Q: Which surface of the target does this nanobody cover? The target is a helix-turn-helix domain protein from Microbacterium: MAVAQRALSTDGAAAYLDMPPATLAYWRSIGVGPKWFKLGRRVRYDRADLDSYIDVQREASQHGRQL

The starting nanobody is: QVQLQESGGGSVQAGGSLRLSCVASGSISNIMSIDWYRQAPGKQRELVAGITSNGRTLYGDFVKGRFTISRDNAKNTVYLQMDSLKPEDTAVYYCAANKLLGRSSYATYWGHGTQVTVSS

In silico complex, binder last:
Amino acid sequence: MAVAQRALSTDGAAAYLDMPPATLAYWRSIGVGPKWFKLGRRVRYDRADLDSYIDVQREASQHGRQL
Amino acid sequence: QVQLQESGGGSVQAGGSLRLSCVASGSISNIMSIDWYRQAPGKQRELVAGITSNGRTLYGDFVKGRFTISRDNAKNTVYLQMDSLKPEDTAVYYCAANKLLGRSSYATYWGHGTQVTVSS
Repeated sequence: MAVAQRALSTDGAAAYLDMPPATLAYWRSIGVGPKWFKLGRRVRYDRADLDSYIDVQREASQHGRQL
Repeated sequence: QVQLQESGGGSVQAGGSLRLSCVASGSISNIMSIDWYRQAPGKQRELVAGITSNGRTLYGDFVKGRFTISRDNAKNTVYLQMDSLKPEDTAVYYCAANKLLGRSSYATYWGHGTQVTVSS
């Protein structure tokens, strides 16, 4: 099922973002970064939330091009 | 937008000290944390230290005890005091700011990095 397969572990989310897993764990501990949730005792990241974080990051890193 | 400017990098002999500075400017409201990362050539970026808006600190396992992160809110500046430097600490050091943009929406802003070189 596409929705169930969009939830990633910390390691999977880290690979998806090209970030160390320790950074995601740190971000969770201080309340920043992509949204996450628990499924039982397991930390999960919805791919849509990871995509939203990436979109925000792309917009934040762009300076006005001469367009 | 948040602009981050690192300074204080350079070359030092092993056992020496450096103090890095990260000055934040622009739309700096709602910055929740400012952190230091480092990246050596061919290696993954790794967390060095972080400091939250309420002053809580966290250190990567490998640097705790030798480095100290601190914040001067009046200057919008975060410092990384690096003591007892080792050749393994040679890397580009980046500061990063995590800013709250709205409900549960965060952006991470990165500096351009400053080189630290520790020779034997």

A: It covers a helix bearing the target's T23, Y26 and I30, the following loop with G31 and V32, and another helix bearing Y53, Q57 and A60. Numbering is sequential along each chain, with no antibody scheme. All structures and effects here come from computation, and none is measured.

Q: Does G50→A, in the nanobody's CDR2, sacrifice predicted binding strength?

A: No, predicted strength is about preserved. Glycine only grazes the target's Y26, whereas alanine's methyl group rests against it, and the nanobody's S33 gains a hydrogen bond to that tyrosine. The extra contacts bring no clear benefit, so the starting design stays.

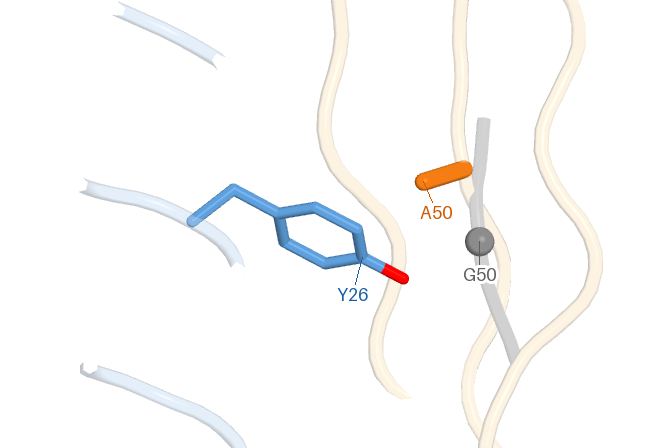
G50→A beside the target's Y26, with the old side chain gray, the new one orange and target residues blue. Dashes in these pictures mark polar contacts in a single prediction; the text counts only contacts that most of the models share.

Q: Does L58→W, also in CDR2, raise, lower or preserve modelled binding?

A: It lowers it sharply. Leucine lies against the target's Y26, but with tryptophan the nanobody has no reliable placement. Aromatic rings can stack well, yet this one may be too bulky for the space.

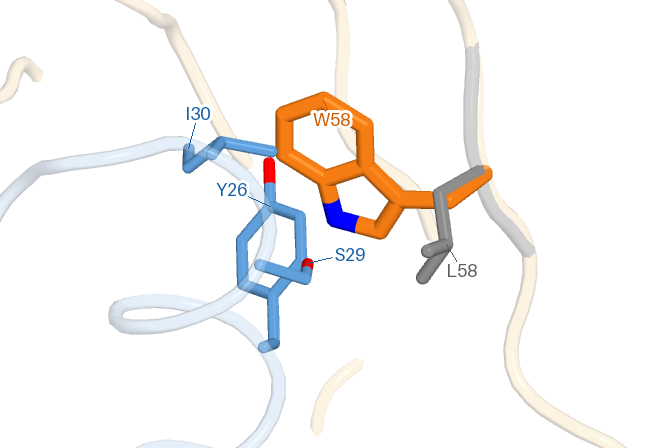
L58→W laid onto the earlier pose, near the target's Y26, S29 and I30.

Q: Does predicted binding survive L101→P in CDR3 intact?

A: No, it weakens, and the pose becomes uncertain. Leucine only brushes the target's V56, so little direct contact is at stake. Proline restricts the backbone and may distort the loop.

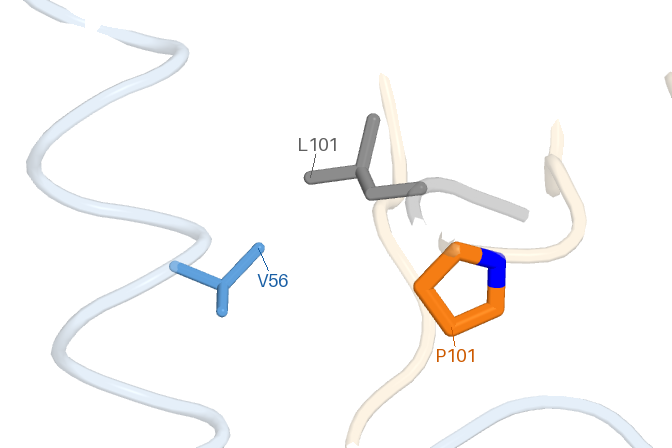
L101→P near the target's V56.

Q: Is the D35→S + G50→K variant a predicted improvement?

A: No, it is a large step backward, with no dependable pose. The nanobody's D35, in CDR1, both hydrogen-bonds to the target's Y26 and presses against it. Serine may be too short to do that, and lysine may crowd the same ring from position 50. The two effects cannot be separated.

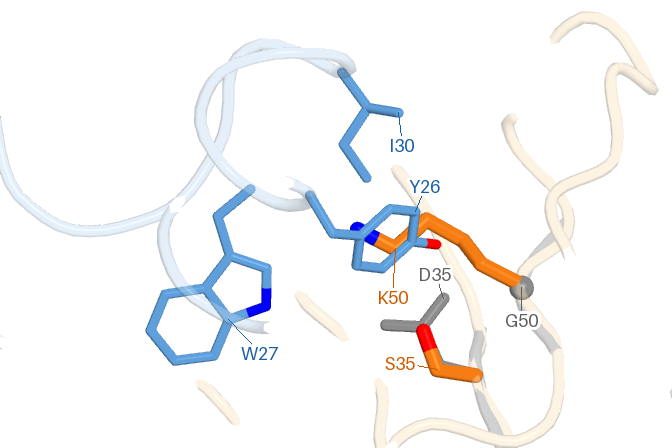
D35→S + G50→K laid onto the earlier pose, near the target's Y26, W27 and I30.

Q: Does L58→I + N98→W cost anything in computed binding?

A: Yes, computed binding drops, and the placement is unclear. Originally, L58 meets the target's Y26, and N98 in CDR3 meets the target's V32. Isoleucine branches closer to the backbone and tryptophan is much larger than asparagine, so either could disturb the fit.

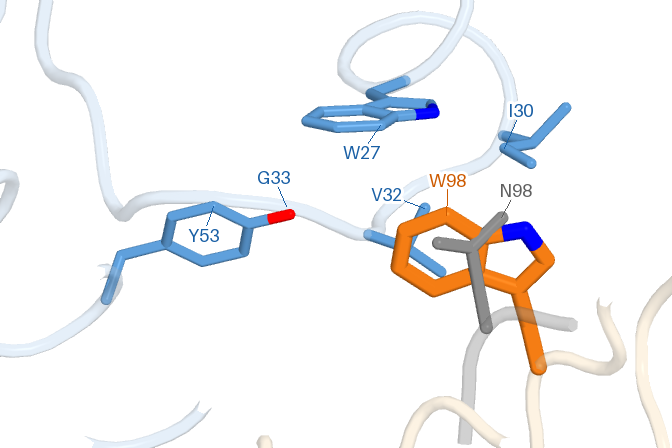
N98→W among the target's W27, I30, V32, G33 and Y53.

Q: Is T52→R in CDR2 likely to strengthen binding?

A: No, it is predicted to weaken it greatly. Threonine sits against the target's I30, while the arginine variant finds no convincing pose. A long, charged side chain is probably a poor substitute at this close, nonpolar contact.

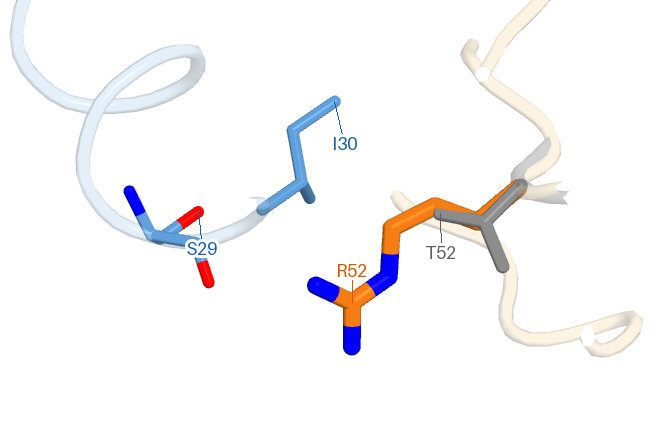
T52→R laid onto the earlier pose, near the target's S29 and I30.

Q: Does D35→F + N98→D sacrifice modelled strength?

A: Yes, a great deal, and no trustworthy pose remains. Phenylalanine cannot make aspartate's hydrogen bond to the target's Y26, and the substitution at 98 brings a charge toward the target's nonpolar V32. Either or both could be responsible.

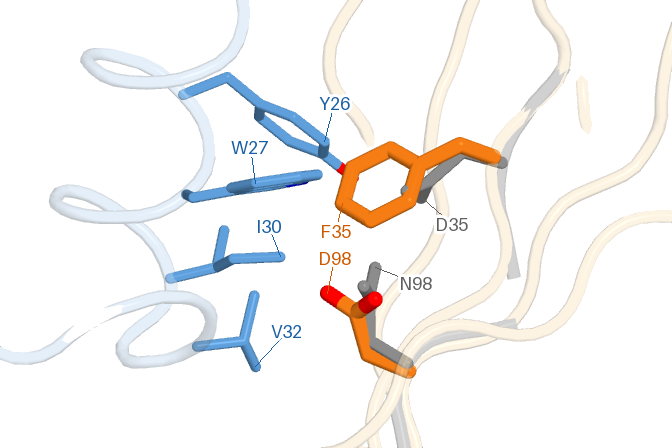
D35→F + N98→D laid onto the earlier pose, near the target's Y26, W27, I30 and V32.

Q: Does S33→E + Y106→L raise, lower or preserve predicted binding?

A: It lowers it steeply, leaving the pose unresolved. In CDR3, Y106 lies on the target's V32 and hydrogen-bonds to the backbone of G31, and leucine has neither ring nor hydroxyl. In CDR1, S33 lightly touches the target's Y26 and I30, where glutamate's size and charge may be unwelcome. Neither substitution can be singled out.

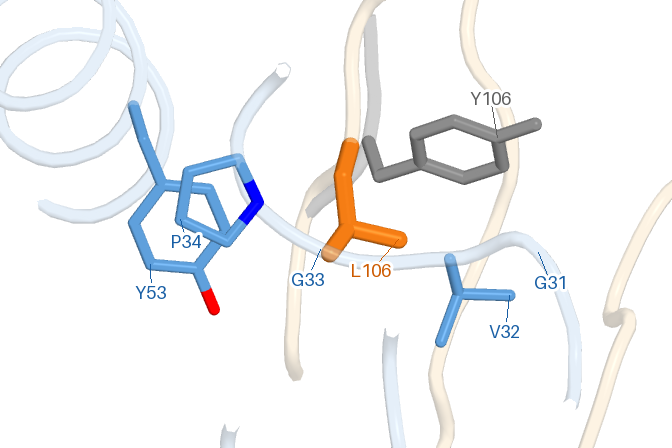
Y106→L laid onto the earlier pose, beside the target's loop from G31 to P34 and its Y53.

Q: Does modelled binding survive N98→Y intact?

A: No, it weakens. Asparagine fits against the target's V32, but tyrosine leaves the nanobody without a well-defined position. This substitution comes alone, so it suggests more directly that a large ring suits the site poorly.

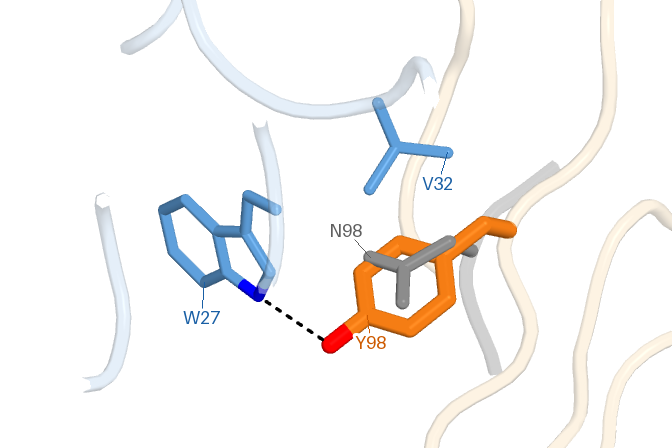
N98→Y near the target's W27 and V32.

Q: Is S33→M + G50→I predicted to improve on the best design so far?

A: No, it is a step backward, and its pose is doubtful. Both original residues are small and just reach the target's Y26, with S33 also skimming the target's I30. Larger nonpolar groups might fill a gap, but together these may overcrowd it.

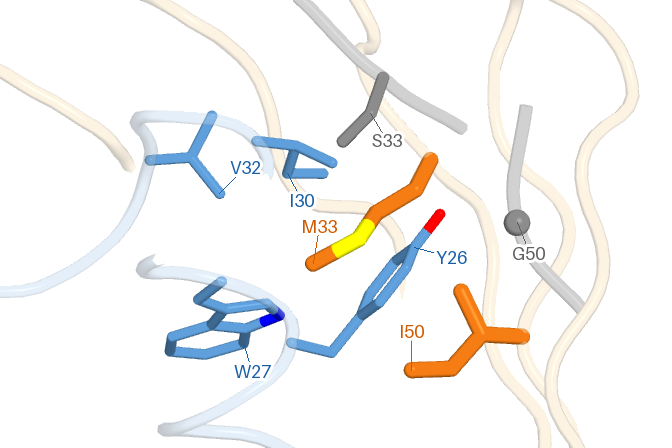
S33→M + G50→I near the target's Y26, W27, I30 and V32.

Q: Does M32→K + L58→N cost anything in predicted binding?

A: No, predicted binding gains, and this becomes the best design so far. In CDR1, lysine keeps methionine's contact with the target's V32, plausibly through its hydrocarbon stem. Asparagine, close to leucine in size, still lies against the target's Y26. The nanobody's framework Q44 also gains a contact with the target's P20. Both positions accept a more polar residue, but neither earns the credit alone.

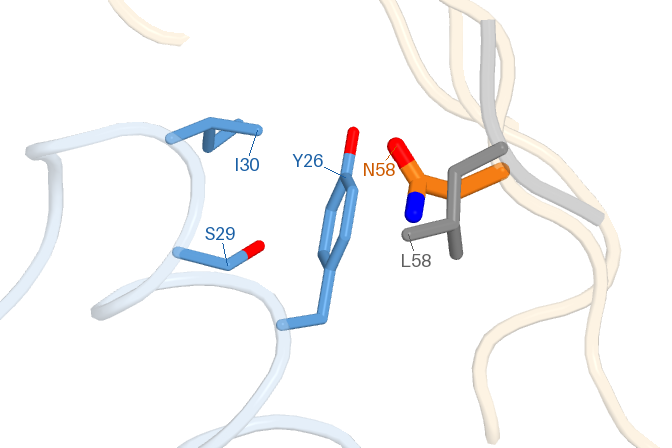
L58→N near the target's Y26, S29 and I30.

Q: Is L100→R in CDR3 likely to strengthen that design's binding?

A: Yes, it is predicted to, and it is carried forward. Neither leucine nor arginine touches the target consistently, so contacts do not explain the gain. An effect on loop shape or overall charge is possible.

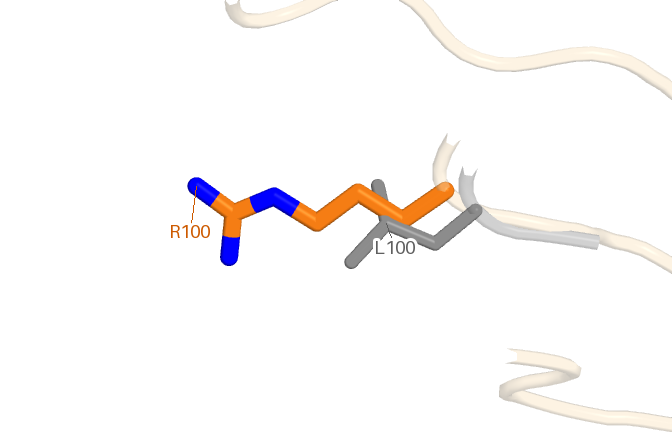
L100→R, with no target residue close enough to be drawn.

Q: Does D35→N sacrifice computed strength?

A: Yes, heavily, and the pose is no longer dependable. Asparagine has nearly the shape of aspartate but lacks its charge. That suggests the carboxylate itself matters, probably as a strong hydrogen-bond acceptor for the target's Y26. The earlier serine and phenylalanine variants fit this reading.

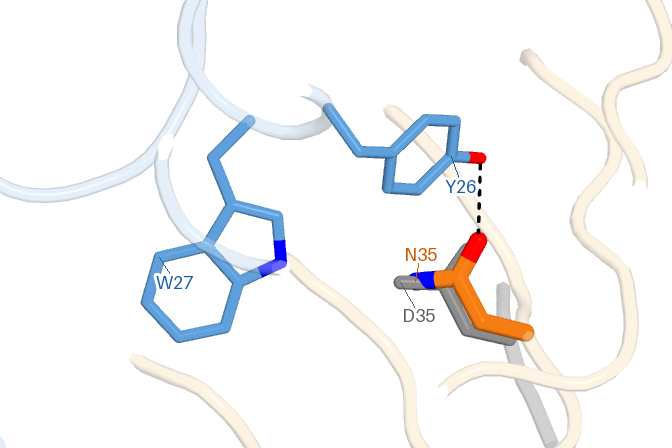
D35→N near the target's Y26 and W27.

Q: Does N98→R raise, lower or preserve modelled binding?

A: It lowers it substantially. Asparagine's contact with the target's V32 gives way to an uncertain placement. As with tyrosine, extra size may be the trouble, now joined by a charge near a nonpolar surface.

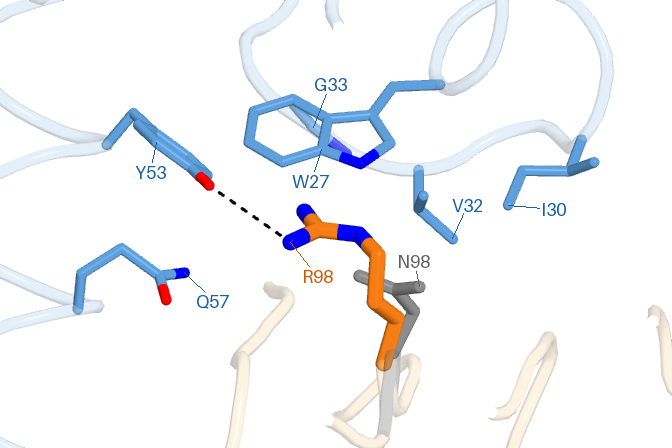
N98→R among the target's W27, I30, V32, G33, Y53 and Q57.

Q: Does predicted binding survive G50→A intact in the best design so far?

A: No, it weakens greatly, although the same substitution is about neutral in the starting design. Alanine again rests on the target's Y26, where glycine hardly reaches, but the nanobody's S33 gains no hydrogen bond this time. The contacts do not clearly explain so large a loss. The substitutions kept since then, perhaps N58 beside the same tyrosine, may leave less tolerance for a methyl group.

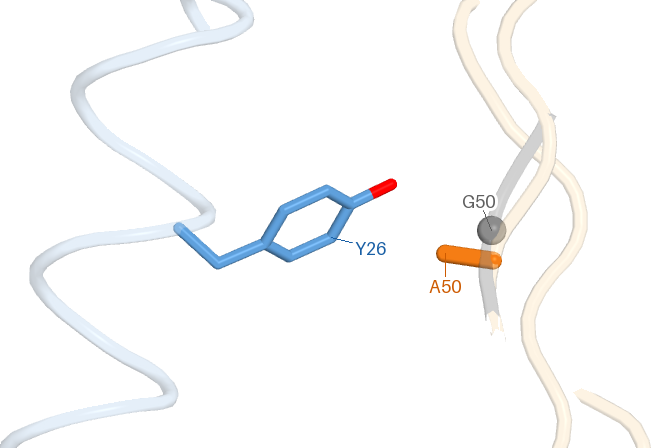
G50→A beside the target's Y26.

Q: Is T108→L in CDR3 a predicted improvement over the best design so far?

A: Yes, an improvement, and it is kept. Threonine's hydrogen bond to the target's Y53 disappears, while the backbone hydrogen bond to the target's Q57 remains. The hydroxyl therefore seems dispensable. Leucine may suit the aromatic surroundings better, though no new steady contact confirms that.

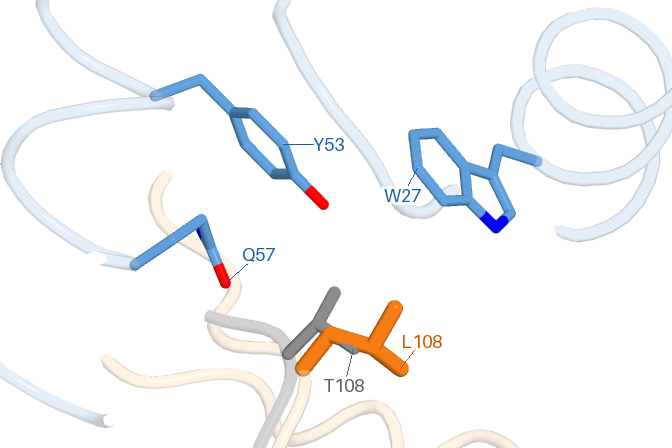
T108→L near the target's W27, Y53 and Q57.

Q: Which design is best overall?

A: The one carrying M32→K + L58→N + L100→R + T108→L. It has a confidently modelled interface and is predicted to bind far better than the start: QVQLQESGGGSVQAGGSLRLSCVASGSISNIKSIDWYRQAPGKQRELVAGITSNGRTNYGDFVKGRFTISRDNAKNTVYLQMDSLKPEDTAVYYCAANKRLGRSSYALYWGHGTQVTVSS

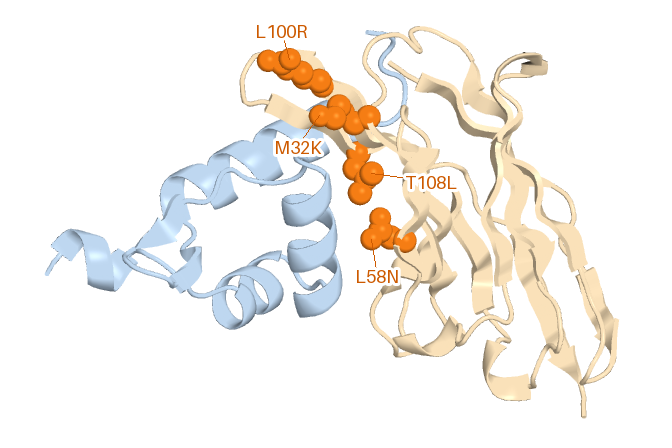
The final complex, with the target pale blue, the nanobody pale orange and the side chains that differ from the start as orange spheres.

Q: What does this target want from a binder?

A: The predictions favor a close fit around the target's Y26: aspartate at nanobody position 35 for the hydrogen bond, glycine at 50, and L47 and a medium-sized residue such as N58 against the ring. They favor compact threonine at 52 against the target's I30. The target's V32 is covered by the nanobody's K32, N98 and Y106, with asparagine preferred at 98 over the larger residues tried.

In CDR3, the backbones of Y106 and L108 hydrogen-bond to the target's Q57, and Y109 meets the target's A60. Leucine is favored over threonine at 108, and arginine over leucine at 100. The nanobody's Y37, Q44 and R56 add hydrogen bonds to the target's W27, D18 and S29 backbone respectively, though no variant tests them.

The predictions argue against removing the carboxylate at 35, adding bulk at 50, 52, 58 or 98, and placing proline at 101. They also caution against trusting a neutral substitution to stay neutral once other positions change.